User: A valine at the end of a short helix sits in the middle of the site I'm studying on 7,8-dihydroneopterin aldolase from Porphyromonas. I have a 63-residue helical minibinder for it.

Target: MQIHPEQTISLTDLEFYSFHGVLEQERVVGAHYLVSLSVSGSFEDAMRNDSIEDTVNYAELHRIAQEEMASPSDLLEHVVYRILARIGDMDSRKQIKEATVSITKKAPPIASFQGSGASFTATAVF

Starting binder: NRRTPEEQRLYDLAGAMHEAMQYLFKRRGSASARRALERLREVVANNPALHRAYYRYYEEKQQ

Predicted structure:
């Protein structure tokens, strides 16, 4: 058996209530958000050896998302940038080759909105 | 569309809450204002009908 040399760790649809946005009601009242992130890279040693030291800690990925979502910004683009930057910074062993972050604002301030939300997604290569 | 009486009461509540929350937000340097604001935020966050009414009220006010 040969394992593909790239694997992915994902956190899907993390839920937050946050105060991002340029409109006063977004800053004062807030909105519901979903954050999804994935990191791709080399985790085969963790798969083989059952060693926490050979992987990227998804609890720390969650903490990064939580802290950055708790810091209000005008633009979701900037929040995504801050999360991507910290994912790169936490990877002391340089195991992550690529990370993708997606933030969805549920029920955006759009009249008669009937969709699941408005989203911004970006991918960083390290 | 014309709002029902219940929808109108909800919009009136959302309007009053907006004014109160805006007042508290401007004074959020005070611990008591932050605490009061957070309690109101929790009410709105946990009531989907009120959350929608708040945003519709603000939209209508801008027009």
């Amino acid at each position: 058996m040969q394992i593909h040399p790239e694997q992915t760790i994902s956190l899907t649809d993390l839920e937050f209530y946050s105060f991002h946005g340029v409109l006063e009601q977004e800053r004062v009242v807030g909105a519901h958000y979903l954050v999804s992130l994935s990191v791709s890279g080399s985790f085969e040693d963790a798969m083989r050896n059952d060693s926490i030291e050979d992987t990227v800690n998804y609890a720390e990925l969650h903490r990064i998302a939580q802290e950055e979502m708790a810091s209000p910004s005008d633009l979701l683009e900037h929040v995504v940038y801050r999360i991507l930057a910290r994912i790169g910074d936490m990877d002391s062993r340089k195991q992550i080759k690529e990370a993708t972050v997606s933030i969805t604002k549920k029920a955006p301030p759009i009249a008669s909105f009937q969709g699941s939300g408005a989203s911004f997604t970006a991918t960083a290569v390290f | 569309n014309r709002r029902t009486p219940e929808e109108q009461r909800l919009y009136d509540l959302a309007g009053a809450m907006h004014e109160a929350m805006q007042y508290l937000f401007k004074r959020r340097g005070s611990a008591s204002a932050r605490r009061a604001l957070e309690r109101l935020r929790e009410v709105v966050a946990n009531n989907p009908a009120l959350h929608r009414a708040y945003y519709r009220y603000y939209e209508e006010k801008q027009q």

Model: That is the target's Val29, which the binder's Met21, Val44 and Tyr54 all touch. Every structure and outcome here is computed, with nothing measured in an assay. Each variant is compared with the template, the best design so far.

User: Take A45P+H51R+Y58I+E59Q. Binder Ala45 meets target Tyr17 and His32, binder His51 meets target Tyr17 and Gly30, and binder Tyr58 and Glu59 touch target Gln25 and Ala111, respectively. Better, worse or tie?

Model: Predicted worse, with no reliable pose. Proline may distort the second helix where its backbone hydrogen-bonds to target His32, but any of the changes could contribute.

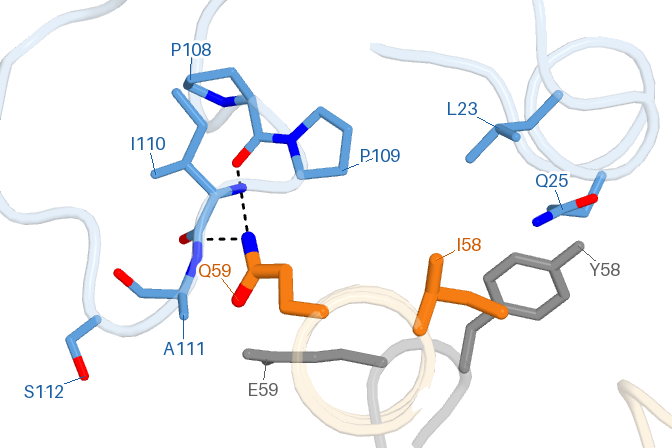
E59Q and Y58I near target Gln25, Pro109 and Ala111, with old side chains gray, new ones orange and target residues blue. In every panel, a dashed line is a polar contact in that particular model; only those that persist from model to model count as bonds in the text.

User: Binder Gln22 lies against target Glu24 and hydrogen-bonds to it. Is Q22H going to bind worse?

Model: No, about equally in the prediction. Histidine loses the hydrogen bond but touches both Glu24 and Val28 on the target, perhaps an even trade.

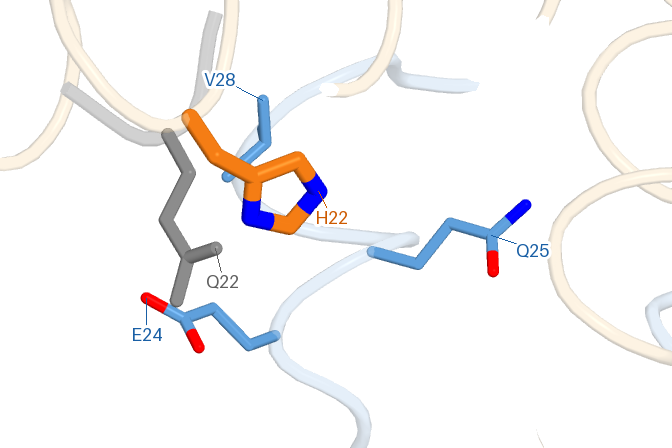
Q22H beside target Glu24, Gln25 and Val28.

User: Binder Ala45 rests on target Tyr17, and its backbone bonds to target His32. I only have budget for improvements. Does A45R qualify?

Model: It doesn't; predicted binding is flat. Arginine still touches Tyr17, while the backbone bond disappears. The longer side chain seems to fit without adding anything useful.

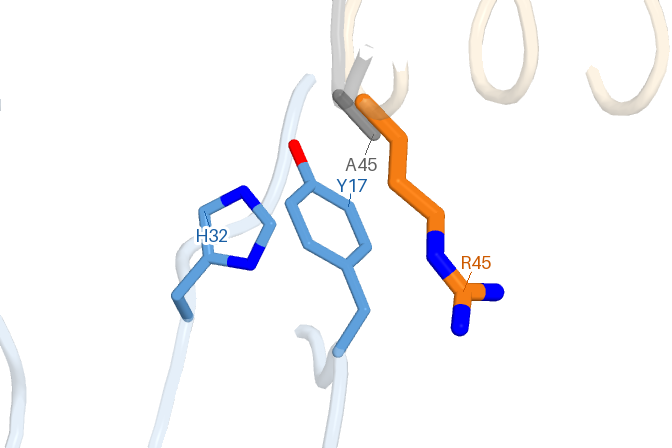
A45R with target Tyr17 and His32.

User: Binder Glu59 touches target Ala111. Tell me whether E59I leaves binding better or worse.

Model: Neither; modelled binding looks about equal. Isoleucine spreads across target Pro109, Ile110 and Ala111. That nonpolar loop suits it chemically, yet the extra contact brings no evident gain.

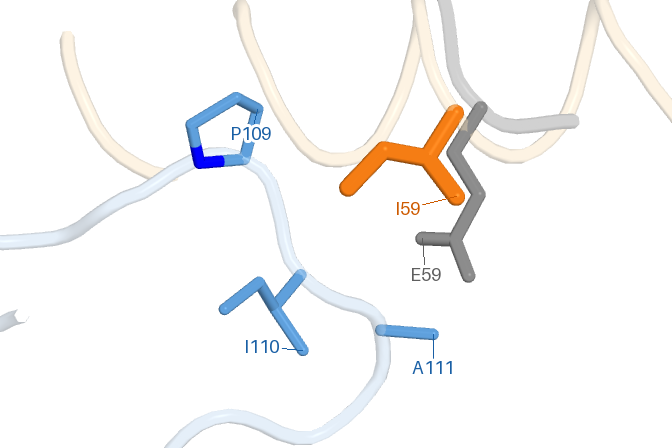
E59I beside target Pro109, Ile110 and Ala111.

User: Next is M21D+Q22Y+R41W+V44I. Binder Met21 and Val44 touch target Val29, and binder Gln22 bonds to target Glu24. Binder Arg41 lies on target Phe19 and hydrogen-bonds to the backbone of target Arg27 and Val28. How would you tag it?

Model: Far worse, by prediction, and without a dependable pose. Tryptophan probably cannot reproduce arginine's backbone bonds, and aspartate puts a charge beside a nonpolar valine. Neither effect is isolated.

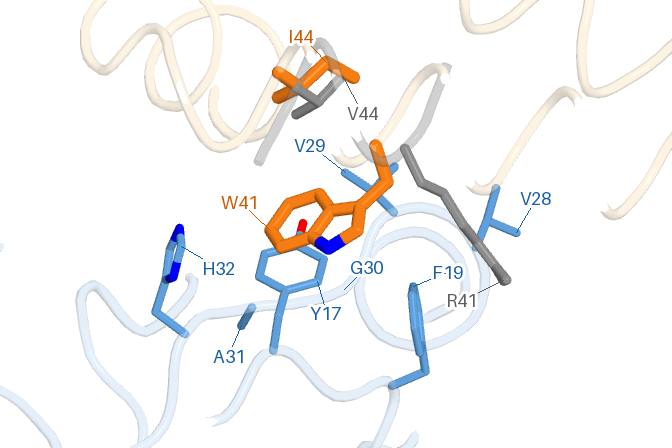
R41W and V44I overlaid on the template's pose, near target Phe19, Val28 and Val29.

User: M21G+F25W+R41K+H51K replaces binder Met21 and Arg41 again, along with Phe25, which lies on target Arg27 and Val28, and His51, by target Tyr17 and Gly30. Will it bind worse?

Model: Yes, far worse in the model, which cannot place it confidently. Lysine keeps arginine's charge but lacks its broad, flat hydrogen-bonding group, and glycine removes the side chain covering target Val29. Both are plausible costs.

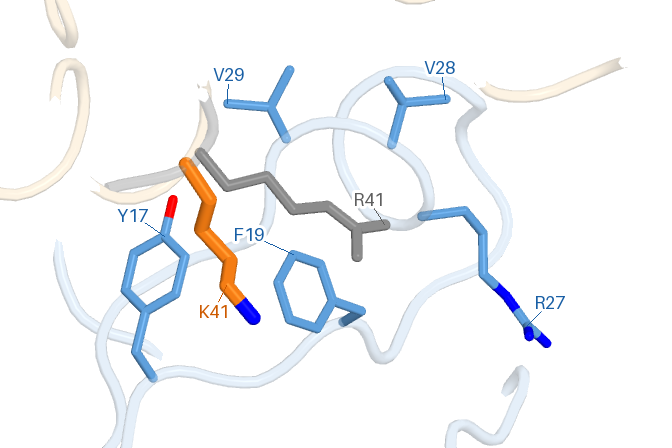
R41K overlaid on the template's pose, near target Phe19, Arg27 and Val28.

User: Consider E19D+Q22H+F25W+Y58D. Binder Glu19 has no steady contact, while binder Gln22 meets target Glu24, binder Phe25 meets target Arg27 and Val28, and binder Tyr58 meets target Gln25. Does it earn a place in my budget?

Model: It does; predicted binding goes up, and this becomes the template. Binder Trp25 extends to target Glu24, binder His22 touches target Glu24, Gln25 and Val28, and binder Asp58 hydrogen-bonds to target Gln25. Asp19 stays out of contact. Binder His51 also gains a bond to target Tyr17, and binder Tyr55 reaches target Val29. Fuller coverage of the target helix may explain the gain, though no single change can claim it, and Q22H alone is a tie.

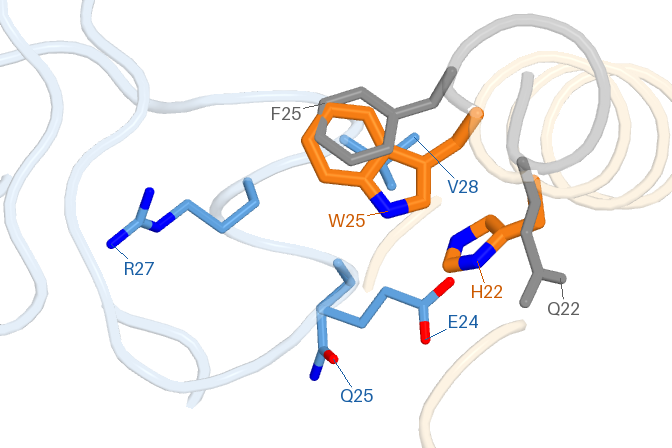
F25W and Q22H with target Glu24, Gln25, Arg27 and Val28.

User: Now L37F+R41E+D58E+E59K. Binder Leu37 grazes target Val28, binder Arg41 holds the target backbone, binder Asp58 bonds to target Gln25, and binder Glu59 touches target Ala111. Better or worse than the template?

Model: Much worse, as computed, with no trustworthy pose. Glutamate cannot donate hydrogen bonds to backbone carbonyls as arginine does, which makes R41E a likely contributor.

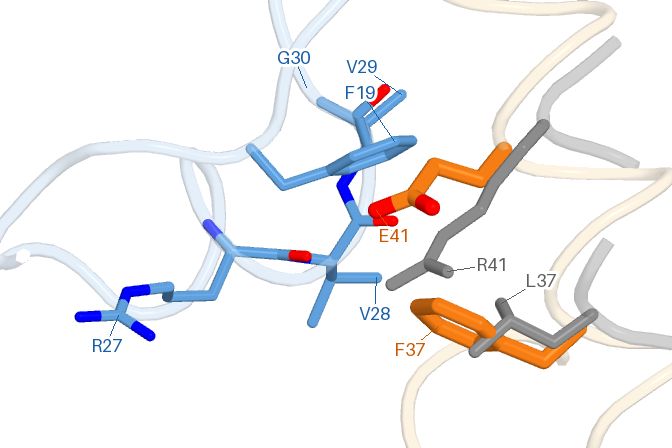
R41E and L37F overlaid on the template's pose, near target Phe19, Arg27 and Val28.

User: On this template, binder Ala45 still meets target Tyr17 and His32. Tag A45R here: better, worse or tie?

Model: A predicted tie. Arginine keeps both the Tyr17 contact and, this time, the backbone bond to His32. It ties with or without that bond, so the bond may matter little.

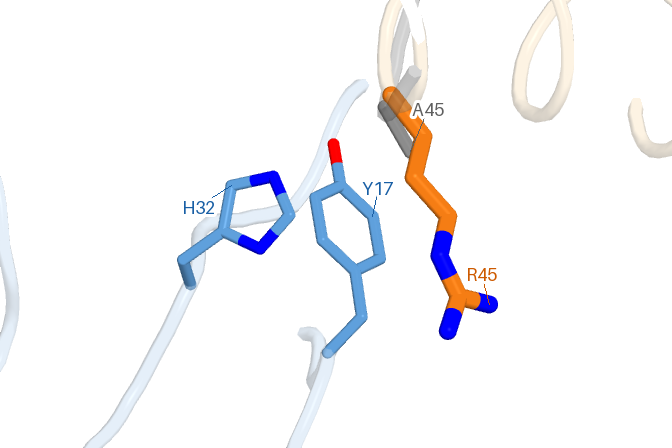
A45R beside target Tyr17 and His32.

User: In K26L+L37M+D58W+E59N, binder Lys26 and Leu37 only brush target Glu24 and Val28, respectively, while binder Asp58 and Glu59 meet target Gln25 and Ala111. Does it bind worse?

Model: Yes, the prediction is far worse, and the pose is uncertain. Tryptophan gives up aspartate's bond to Gln25, but the starting tyrosine lacks it too, so the cause is unclear.

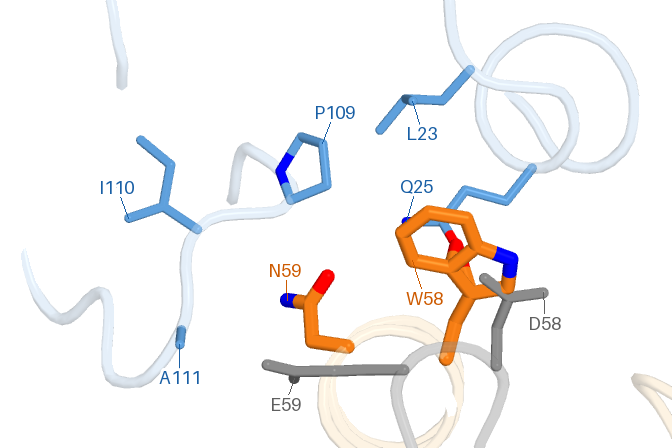
D58W and E59N near target Gln25, Pro109 and Ala111.

User: What about V44I+A45L+Y55F+D58R? Binder Val44 touches target Val29, binder Ala45 target Tyr17, and binder Asp58 target Gln25. Binder Tyr55 lies among target Gln25, Val29 and Pro109, bonding to the backbone of target Gln25 and Gly30. Is it worth my budget?

Model: No; predicted binding drops sharply, and no convincing pose emerges. Phenylalanine lacks the hydroxyl that presumably makes those backbone bonds, though the accompanying changes could also hurt.

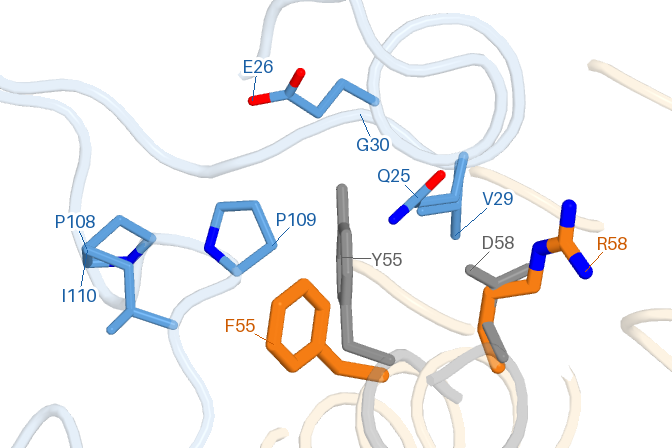
Y55F and D58R overlaid on the template's pose, near target Gln25, Gly30 and Pro109.

User: R41H+A45T+Y55E+E59A replaces both of those backbone-bonding binder residues, Arg41 and Tyr55, plus the binder's contacts with target Tyr17 at 45 and target Ala111 at 59. Does binding end up better or worse?

Model: Worse in the prediction, and the binder shifts. Its His41 keeps target Phe19 and the Arg27 backbone bond, but loses the bond to Val28. Binder Thr45 bonds to the backbone of target Tyr17, binder Glu55 moves to target Tyr17 and His32, and Ala59 loses contact. Binder Met21 leaves target Val29, and binder His22 leaves target Glu24 and Gln25. The new contacts apparently cannot make up for the looser hold on the helix.

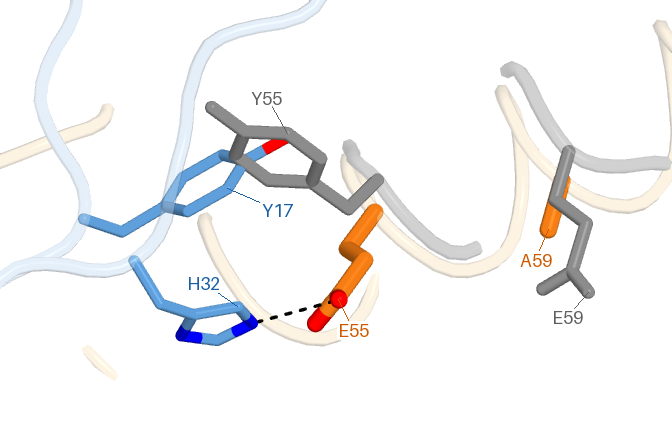
Y55E and E59A near target Tyr17 and His32, with the template overlaid on the variant's pose.

User: Binder Arg56 has no lasting contact with the target. Which tag does R56E get?

Model: Tie, according to the model. Glutamate makes no steady contact either, which probably explains why reversing the charge matters so little.

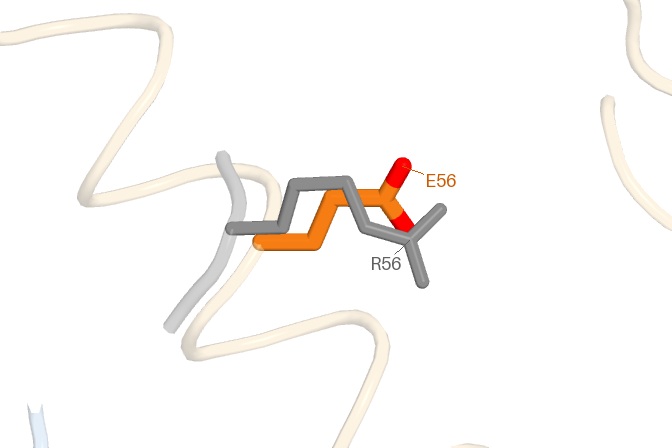
R56E, with no target residue close enough to draw.

User: Try H22Y+W25K+V44M+E59L. Binder His22 and Trp25 both cover target Glu24 and Val28, binder Val44 touches target Val29, and binder Glu59 touches target Ala111. Should I expect worse binding?

Model: Yes, far worse is predicted, with no settled pose. Lysine removes an aromatic face and brings positive charge near target Arg27, one possible cause among several.

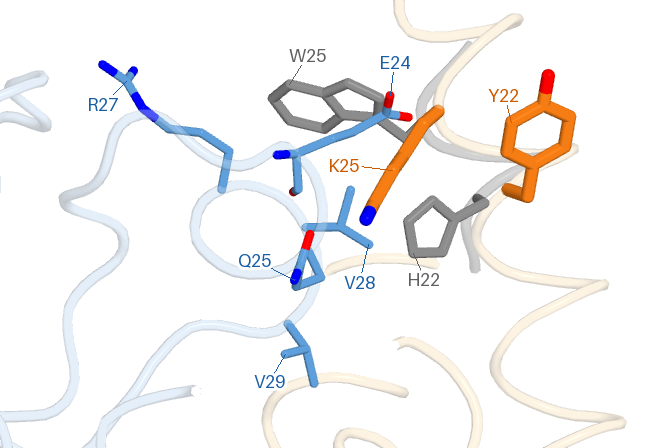
W25K and H22Y overlaid on the template's pose, near target Glu24, Arg27 and Val28.

User: For N1S+M21L+H22E+V44H, binder Asn1 has no steady contact, binder Met21 and Val44 flank target Val29, and binder His22 touches target Glu24, Gln25 and Val28. Does it qualify as an improvement?

Model: It doesn't; computed binding falls steeply and the placement is unreliable. Binder Glu22 might repel target Glu24, and histidine at 44 may be too bulky or polar beside Val29.

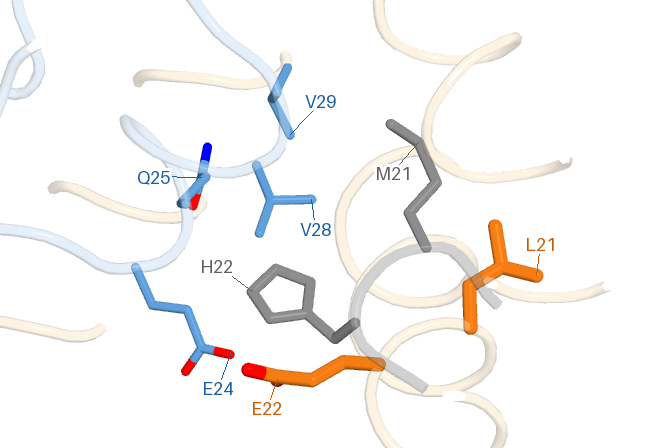
H22E and M21L near target Glu24, Val28 and Val29.

User: R41V+A45T+Y55Q+Q62S alters binder Arg41 and Tyr55, with their bonds to the target backbone, binder Ala45 on target Tyr17, and binder Gln62, which lacks steady contact. Better or worse?

Model: Predicted much worse, without a credible pose. Valine's side chain cannot hydrogen-bond, and glutamine lacks tyrosine's ring and reach, so both attachments probably suffer.

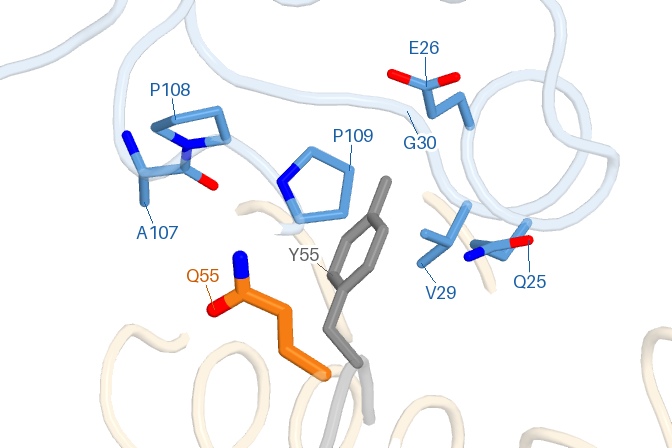
Y55Q overlaid on the template's pose, near target Gln25, Val29, Gly30 and Pro109.

User: Binder Tyr54 rests against target Val29. Tag Y54L: better, worse or tie?

Model: Far better in the prediction, making it the new template. Binder Leu54 gives up Val29, and its backbone hydrogen-bonds to target Gln25, as do binder His18 and His22. Binder Val44 also leaves Val29, binder His22 no longer packs against Gln25, and binder His51 loses its bond to target Tyr17. The smaller side chain plausibly makes room for Gln25 to settle among polar partners.

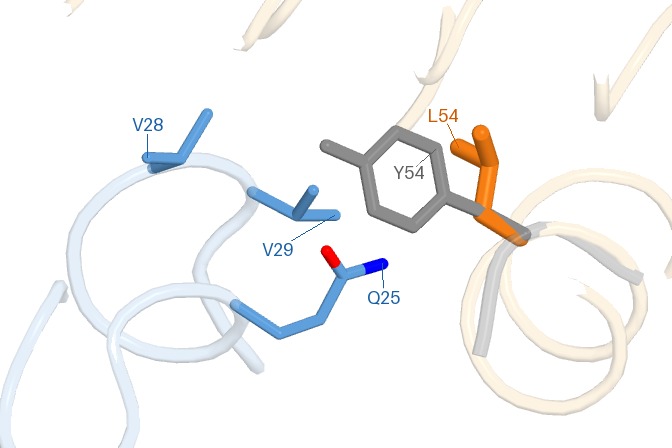
Y54L with target Gln25, Val28 and Val29.

User: Binder Trp25 covers target Glu24, Arg27 and Val28. Is W25F going to bind worse?

Model: No, about equally, as modelled. Phenylalanine keeps Arg27 and Val28 but loses Glu24, and binder His22 loses a hydrogen bond to Glu24 as well. The smaller ring seems sufficient here, and the template stays.

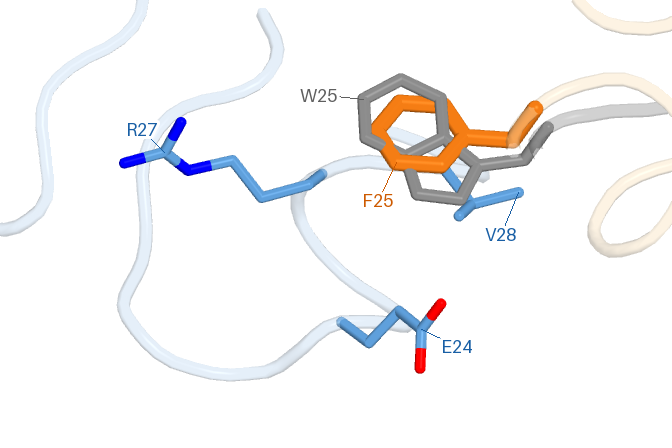
W25F beside target Glu24, Arg27 and Val28.

User: Which design comes out best overall?

Model: The one carrying E19D+Q22H+F25W+Y54L+Y58D, which has a confidently modelled interface and is predicted to bind far better than the start.

Final binder: NRRTPEEQRLYDLAGAMHDAMHYLWKRRGSASARRALERLREVVANNPALHRALYRYDEEKQQ

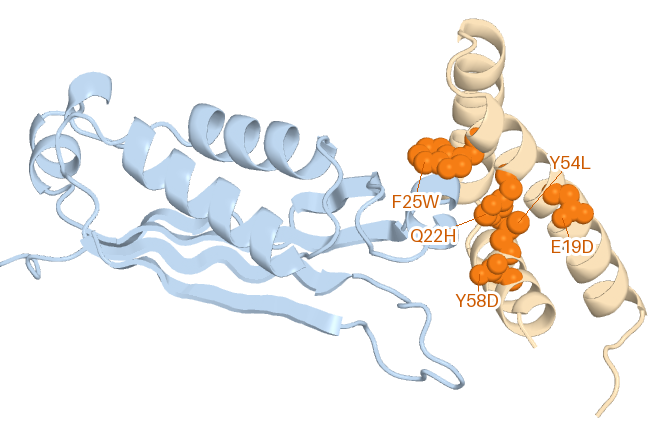
The final complex, with the target pale blue, the binder pale orange and side chains that differ from the start as orange spheres.

User: So what does this target want from a binder?

Model: The predictions favor a close wrap around the target helix from Glu24 to Val29. The clearest single gain is leucine in place of tyrosine at binder position 54, with target Gln25 bonded to that backbone and to binder His18 and His22. They also favor Met21 on target Val29, an aromatic ring at 25 over target Arg27 and Val28, and a small polar aspartate at 58, though its contribution is never isolated.

Binder Arg41 and Tyr55 appear to anchor the interface by lying against the target and hydrogen-bonding to its backbone, supported by binder His51 at target Gly30. Every variant replacing these, Met21 or Val44 is predicted worse, although always alongside other changes. Binder positions 45, 56 and 59 each tolerate the single changes tried, without gain. The predictions argue against removing the anchors, returning to a bulky ring at 54 or, more tentatively, placing charges beside target Val29.